# Designing a minibinder for HesB

The target is the Fe-S cluster assembly protein HesB from Microbispora.

Target sequence: MLTLTDRAVQAIRDLMVGEYLPKRAGLRISALPGEAAGLEFSLVSAPSPGDEVLDRSDVRVFLEPEAAGLLRDRTLDVHTGPGGRPTFQFTPES

Starting binder: MEEKFKFKEEKKRVSIYIKEKGGHYYAYIYDDGDNIPIVVKAKTEKQLALLLKLALAILRFLQ

Computed backbone of the complex, before any changes:
């Protein structure tokens, strides 16, 4: 299962604030149709059937099963980058 | 109106092509030496920028 740190949750929330999204909206990561190992990232109004749902406070991430396998046992974190901008980072589970 | 640009990082080169189609923005992100894209789909430029940052982080991880 993909793990989100508190900093990652906050960064996703902050970056989505001010968007007019439905209450069940979230970030979806899915496999590209007909593409081996290709991924698609999109904001969707609701999860699709069979999606893995990561629900942390008011932040939702939806993972198609194939994408969930690629991100299994990883941690998404965030650090303050150049200019004070968030920098997403994946780290190995340890 | 479509715009295309290339994005380069000091440690790794990626190519990013942005296309507007059907009321959505699409960004196609290719790793140098790899022909399998990561695709970002968004309705607004602000959402596109957010999703691009995340997709680039995943691309680096999957290397």
């Amino acid at each position: 299962m993909l793990t989100l740190t508190d900093r990652a949750v906050q960064a996703i929330r902050d970056l989505m604030v001010g968007e007019y999204l439905p209450k069940r909206a979230g970030l979806r990561i899915s496999a590209l149709p007909g593409e081996a190992a290709g991924l698609e990232f999109s904001l969707v109004s609701a999860p699709s059937p069979g999606d893995e749902v990561l629900d942390r406070s008011d932040v939702r991430v939806f993972l198609e099963p194939e994408a969930a396998g690629l991100l299994r046992d990883r941690t998404l974190d965030v650090h303050t980058g150049p200019g004070g901008r968030p920098t997403f980072q994946f780290t190995p589970e340890s | 109106m479509e715009e295309k640009f290339k994005f380069k990082e000091e440690k790794k080169r990626v190519s990013i092509y942005i296309k507007e189609k059907g009321g959505h923005y699409y960004a196609y992100i290719y790793d140098d030496g790899d022909n399998i894209p990561i695709v970002v789909k968004a309705k607004t430029e602000k959402q596109l920028a957010l999703l691009l940052k995340l997709a680039l982080a995943i691309l680096r991880f999957l290397q």

All structures and binding outcomes here are computed predictions, not measurements.

## 1. I36N+A57R

Q: Binder Ile36 touches target Ala37, and binder Ala57 meets target Phe88. Does I36N+A57R retain, exceed or fall short of the starting design's predicted binding?

A: It falls short, with no reliable placement. Polar side chains may suit these nonpolar partners poorly. The start remains the incumbent.

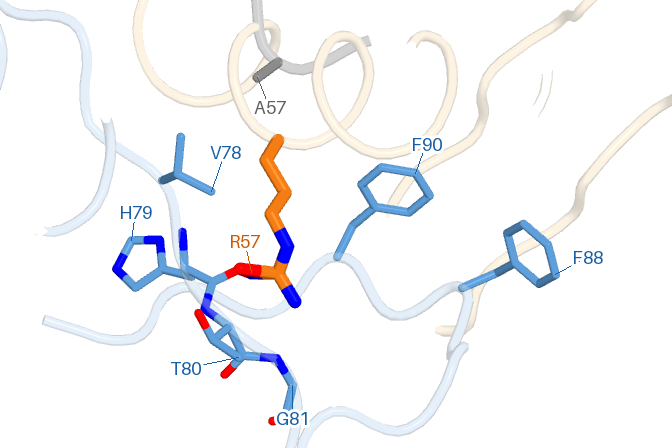
A57R near target Phe88 and Phe90, with the old side chain gray, the new orange and target residues blue. Each close-up shows one of several predicted models, with close polar atoms joined by dashes; the text goes by what most predictions agree on, which may be fewer bonds.

## 2. I36M+K41S+A57R+F61L

Q: Besides swapping positions 36 and 57, this variant changes binder Lys41, backbone-paired with target Phe41, and binder Phe61, against target Arg74 and Phe90. Is predicted binding better or worse?

A: Worse, and the complex is uncertain. Both losing variants share A57R, though neither isolates it.

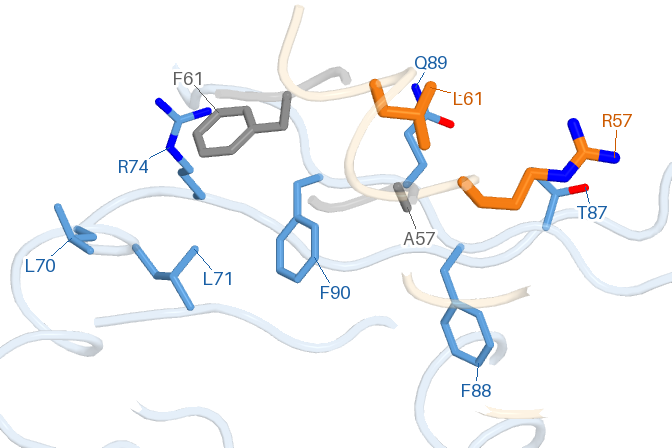
F61L+A57R near target Arg74, Phe88 and Phe90.

## 3. L50R+L54K+A57V+I58V

Q: The binder's helical Leu50, Leu54, Ala57 and Ile58 cover target Leu15, Leu27, Phe41, Leu76, Phe88 and Phe90. Does modelled binding rise after these swaps?

A: No, it falls. No dependable pose emerges, plausibly because burying charges in this hydrophobic surface is costly.

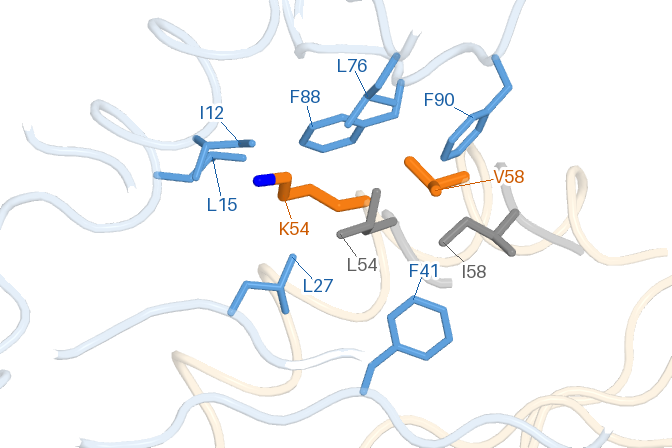
L54K+I58V, overlaid on the incumbent's pose, near target Phe41 and Phe88.

## 4. P37N+L54F

Q: Binder strand residue Pro37 grazes target Leu32, Gly38 and Leu39; binder Leu54 nestles among target Leu27, Phe41, Leu76 and Phe88. Does P37N+L54F retain the incumbent's predicted binding?

A: It falls short, without a trustworthy fit. Phenylalanine may crowd the pocket.

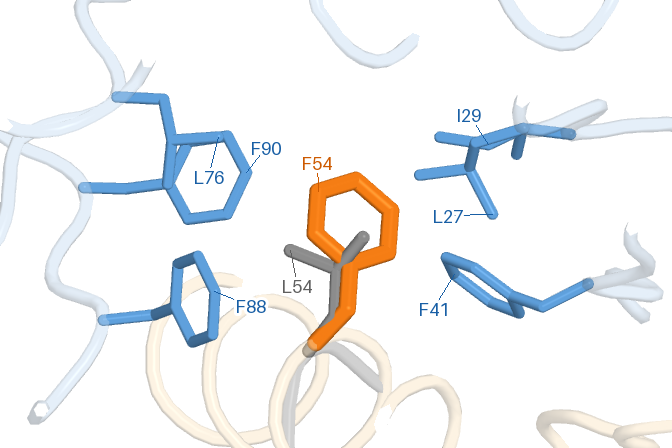
L54F, overlaid on the incumbent's pose, near target Leu27, Phe41 and Leu76.

## 5. P37E+A57K

Q: Binder Pro37 skims target Leu32, while binder Ala57 faces target Phe88. Does P37E+A57K leave computed binding better or worse?

A: Worse. Placement is uncertain, as in both earlier variants with a long, charged side chain at position 57.

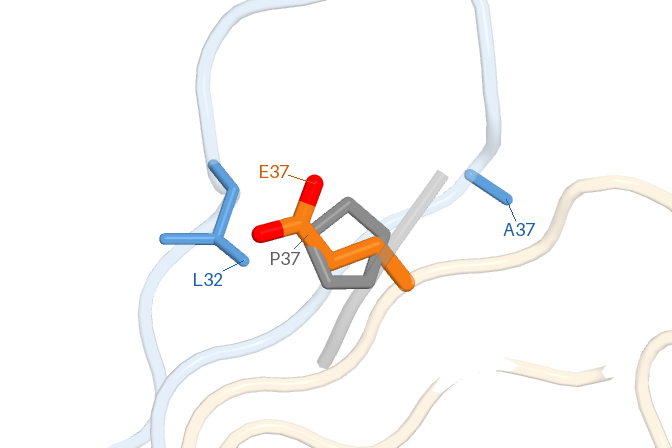
P37E near target Leu32 and Ala37.

## 6. L50F+A57V

Q: Binder Leu50 and Ala57 touch target Leu15 and Phe88, respectively. Does predicted binding rise after L50F+A57V?

A: No, it stays about flat, and the incumbent stands. Binder Phe50 adds target Ala11, Ile12 and Phe88, and binder Val57 adds target Gln89 and Phe90. The wider contacts leave the tie unexplained.

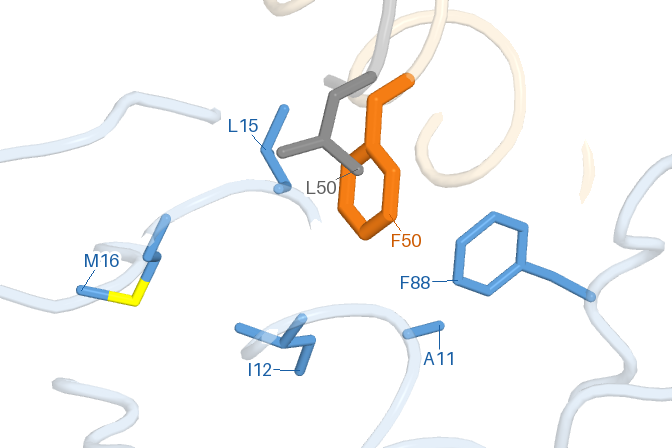
L50F near target Ala11, Ile12 and Leu15.

## 7. L50F+I58F

Q: Binder Leu50 meets target Leu15; two helical turns along, Ile58 meets target Phe41 and Phe90. Does L50F+I58F retain, exceed or fall short of the incumbent's modelled binding?

A: It far exceeds it and becomes the incumbent. Binder Phe50 repeats its wider contacts, while binder Phe58 adds target Leu39 and Leu71, probably filling hydrophobic space. Variant 6 points toward I58F, though both rings may be needed.

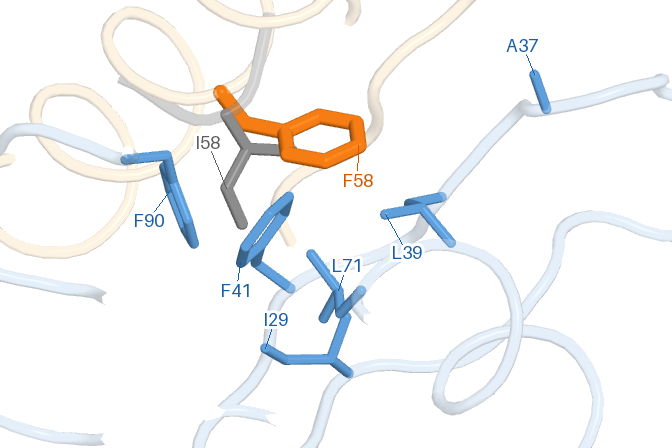
I58F near target Leu39, Phe41, Leu71 and Phe90.

## 8. A42V+F61M

Q: Binder strand residue Ala42 has no lasting partner; binder Phe61 touches target Arg74 and Phe90. Does A42V+F61M leave predicted binding better or worse?

A: Neither; it looks about equal, so neither swap is kept. Binder Val42 stays unengaged, and binder Met61 adds target Leu71, suggesting the ring is dispensable.

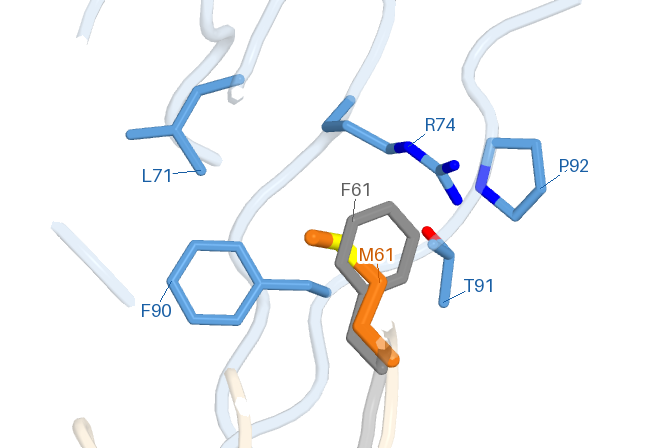
F61M near target Leu71, Arg74 and Phe90.

## 9. L51M+A55M+F61L+L62T

Q: The binder's helical Leu51, Ala55 and Phe61 cover target Phe41 through Leu43, Arg74 and Phe90; binder Leu62 brushes target Ala37. Does computed binding rise after these swaps?

A: No, it falls sharply, with no convincing arrangement. Methionine at 55 could crowd target Phe41, but no swap is isolated.

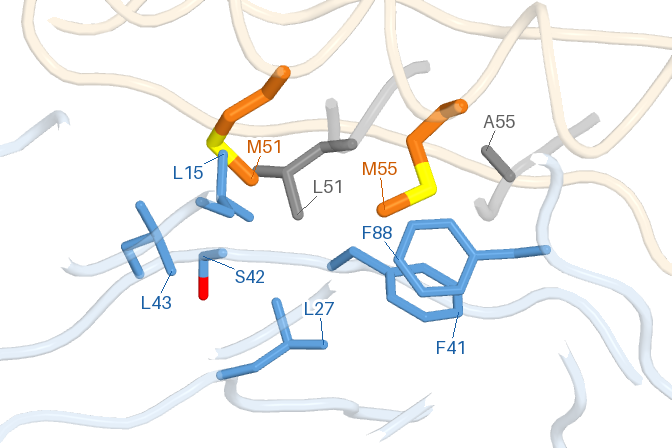
L51M+A55M near target Phe41, Ser42 and Leu43.

## 10. P37K+V39Q+L51F+L54R

Q: Binder Pro37 and Val39 pair with target Leu39's backbone; binder Leu51 and Leu54 contact target Phe41. Does this variant retain the incumbent's predicted binding?

A: It falls far short and cannot be placed reliably. Arginine in the hydrophobic pocket is one plausible cause.

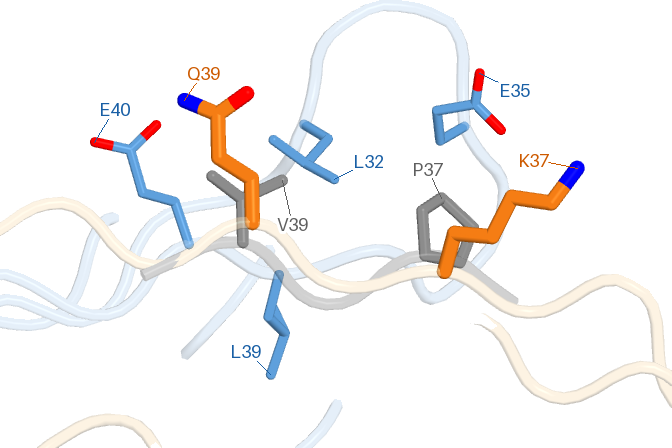
P37K+V39Q, overlaid on the incumbent's pose, near target Leu32 and Leu39.

## 11. I36L+P37A+K41A+L51I

Q: Binder Ile36, Pro37, Lys41 and Leu51 have partners including target Ala37, Leu32, Phe41 and Ser42, respectively. Do these swaps leave modelled binding better or worse?

A: Worse. Backbone pairing survives, but binder Ala37 loses target Leu32 and Glu35, and binder Ile51 loses target Ser42. Thinner packing may be responsible.

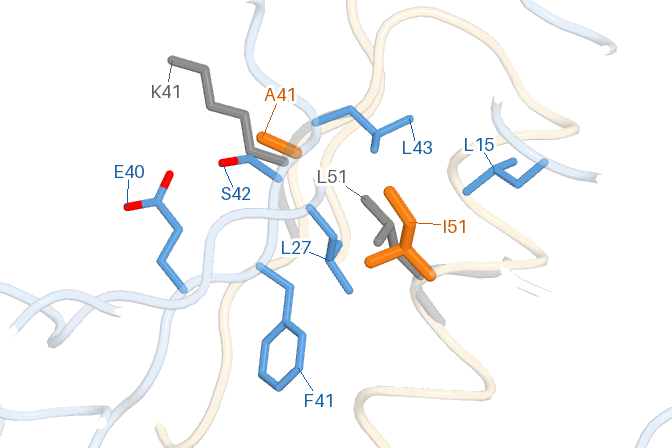
L51I+K41A near target Phe41, Ser42 and Leu43.

## 12. M1S+K46R+Q47E+F61M

Q: Binder Met1 is unengaged. On the binder's helix, Lys46 touches target Glu19, Gln47 hydrogen-bonds to it, and Phe61 meets target Arg74 and Phe90. Does predicted binding rise after these swaps?

A: Yes, and all four carry forward. Binder Arg46 hydrogen-bonds to target Gly18's backbone, and binder Met61 adds target Leu71. These gains may outweigh repulsion between binder Glu47 and target Glu19.

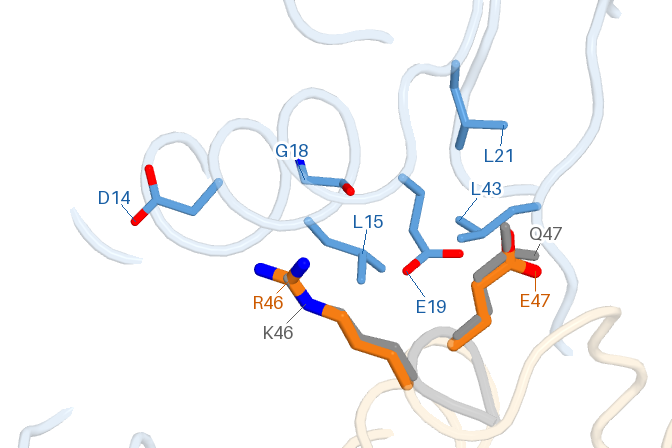
Q47E+K46R near target Gly18 and Glu19.

## 13. D34G+L54I

Q: Binder loop residue Asp34 has no steady partner; binder Leu54 contacts target Leu27, Phe41, Leu76 and Phe88. Does D34G+L54I retain the incumbent's computed binding?

A: It roughly retains it, without being adopted. Binder Ile54 trades target Leu27 and Leu76 for Phe90, so a similarly sized hydrophobic residue seems tolerable.

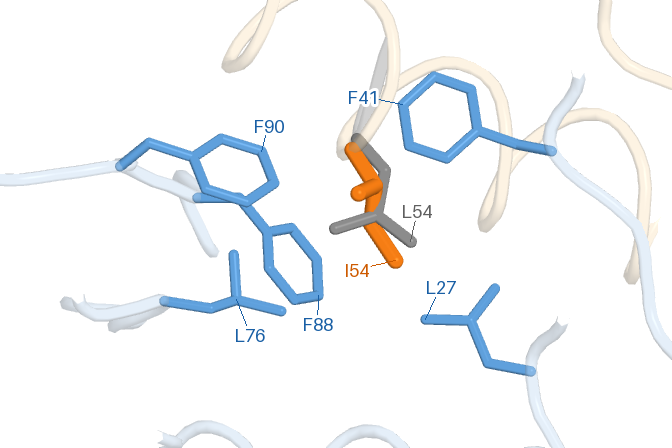
L54I near target Phe41, Phe88 and Phe90.

## 14. V39P+F50W+L51P+M61R

Q: Binder Val39 pairs with target Leu39 and Phe41. Binder Phe50, Leu51 and Met61 touch target Leu15, Leu43 and Arg74, among others. Do these swaps leave predicted binding better or worse?

A: Far worse, with no credible complex. Prolines may disrupt both strand and helix, and binder Arg61 could repel target Arg74.

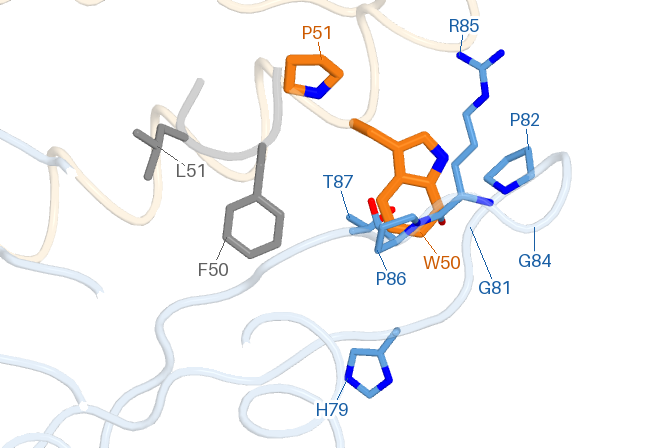
F50W+L51P, overlaid on the incumbent's pose, with target His79, Arg85 and Pro86.

## 15. P37E+V39P

Q: Binder Pro37 touches target Leu32; binder Val39 makes backbone hydrogen bonds with target Leu39 and Phe41. Does modelled binding rise after P37E+V39P?

A: No, it drops steeply. Binder Pro39, lacking an amide hydrogen, loses the bond to target Leu39, while binder Glu37 approaches the like-charged target Glu35. Both probably hurt.

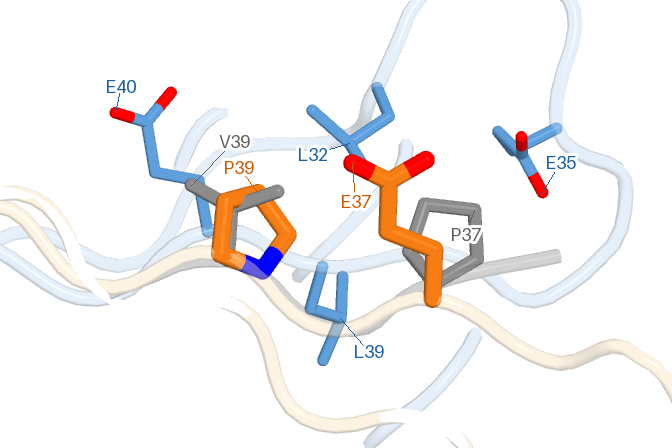
V39P+P37E near target Glu35 and Leu39.

## 16. F50I+L51I

Q: Binder Phe50 spans target Ala11, Ile12, Leu15 and Phe88; binder Leu51 lines target Phe41 through Leu43. Does F50I+L51I retain the incumbent's predicted binding?

A: It falls far short, and the binder shifts. Its Ile51 keeps the same partners, but its Ile50 reaches only target Leu15 and Glu19, suggesting the ring anchors the helix.

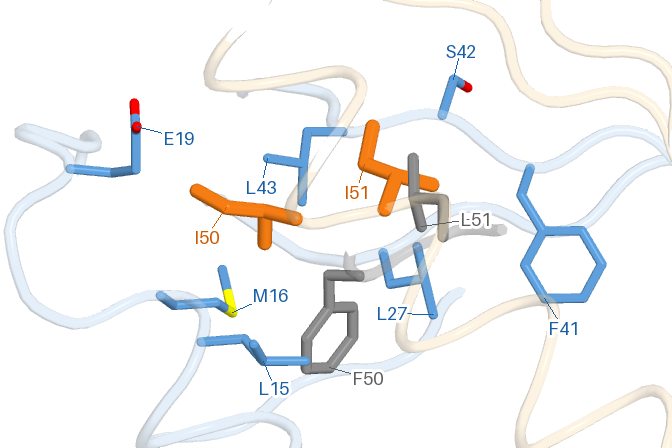
L51I+F50I near target Leu15, Glu19 and Phe41.

## 17. F50I+L51F

Q: Binder Phe50 bridges the target's helix and Phe88, beside binder Leu51 on the target's strand. Does F50I+L51F leave computed binding better or worse?

A: Far worse. Binder Phe51 adds target Leu15 and Leu27, but binder Ile50 again misses target Ala11 and Ile12. A neighbouring ring apparently cannot compensate.

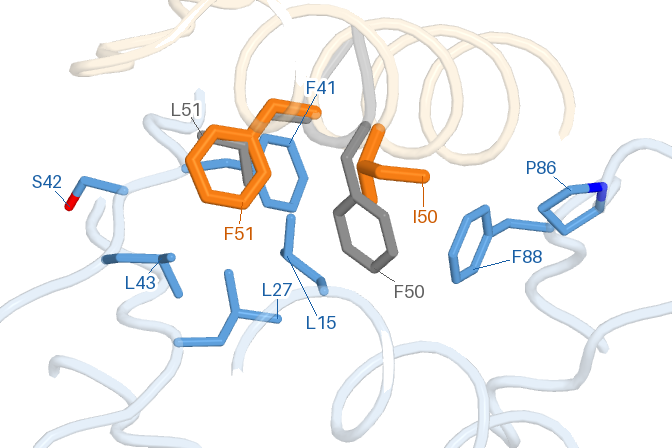
L51F+F50I near target Leu15, Leu27 and Phe88.

## 18. V39T+F50Y

Q: Binder Val39 rests against target Leu32 and Glu40; binder Phe50 reaches target Ala11 and Ile12. Does predicted binding rise after V39T+F50Y?

A: No, it falls. Binder Thr39 preserves its contacts, but the pose moves, leaving binder Tyr50 against target Asp14, Leu15 and Pro86. Its hydroxyl may resist burial.

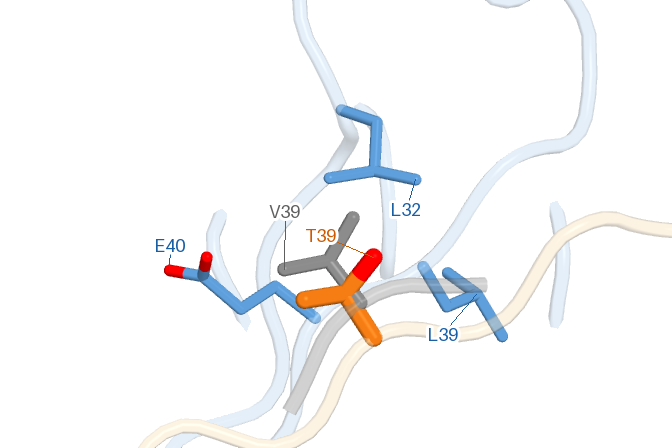
V39T near target Leu32, Leu39 and Glu40.

## 19. P37L+K53N

Q: Binder Pro37 touches target Leu32, and the binder's helical Lys53 touches target Phe88. Does P37L+K53N retain the incumbent's modelled binding?

A: It exceeds it and becomes the incumbent. Binder Leu37 trades target Leu32 for a backbone hydrogen bond with target Leu39; binder Asn53 keeps target Phe88. Proline makes that bond in some earlier designs, so the contacts do not clearly explain the gain.

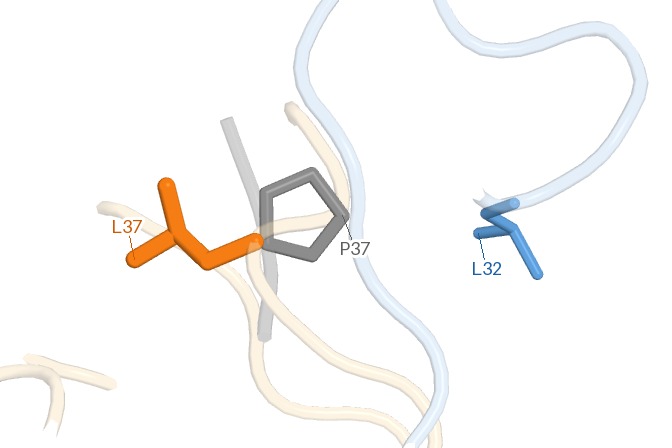
P37L near target Leu32.

## What the target wants

Variant 19 is the best overall, predicted to bind far better than the start. It carries M1S+P37L+K46R+Q47E+L50F+K53N+I58F+F61M.

Final binder: SEEKFKFKEEKKRVSIYIKEKGGHYYAYIYDDGDNILIVVKAKTERELAFLLNLALAFLRMLQ

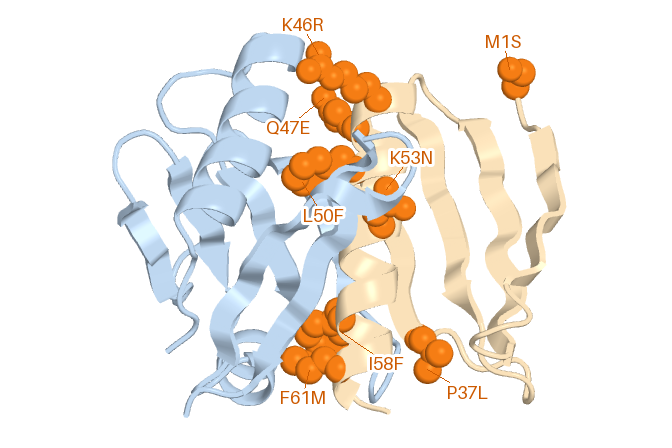
The final complex, with the target pale blue, the binder pale orange and side chains changed from the start as orange spheres.

The predictions favor a binder strand whose positions 37, 39 and 41 pair with the backbone of target Leu39 and Phe41, beside a hydrophobic helix face. On that binder helix, they favor phenylalanine at 50 and 58, leucine at 51, leucine or isoleucine at 54, small residues at 55 and 57, and methionine or phenylalanine at 61. At the rim, binder Thr44 and Arg46 supply hydrogen bonds to target Glu19 and the backbone of target Asp14.

Although the swaps are only tested in combination, the predictions disfavor binders with charges at 50, 54 or 57, proline at 39, glutamate at 37, or isoleucine or tyrosine in place of Phe50.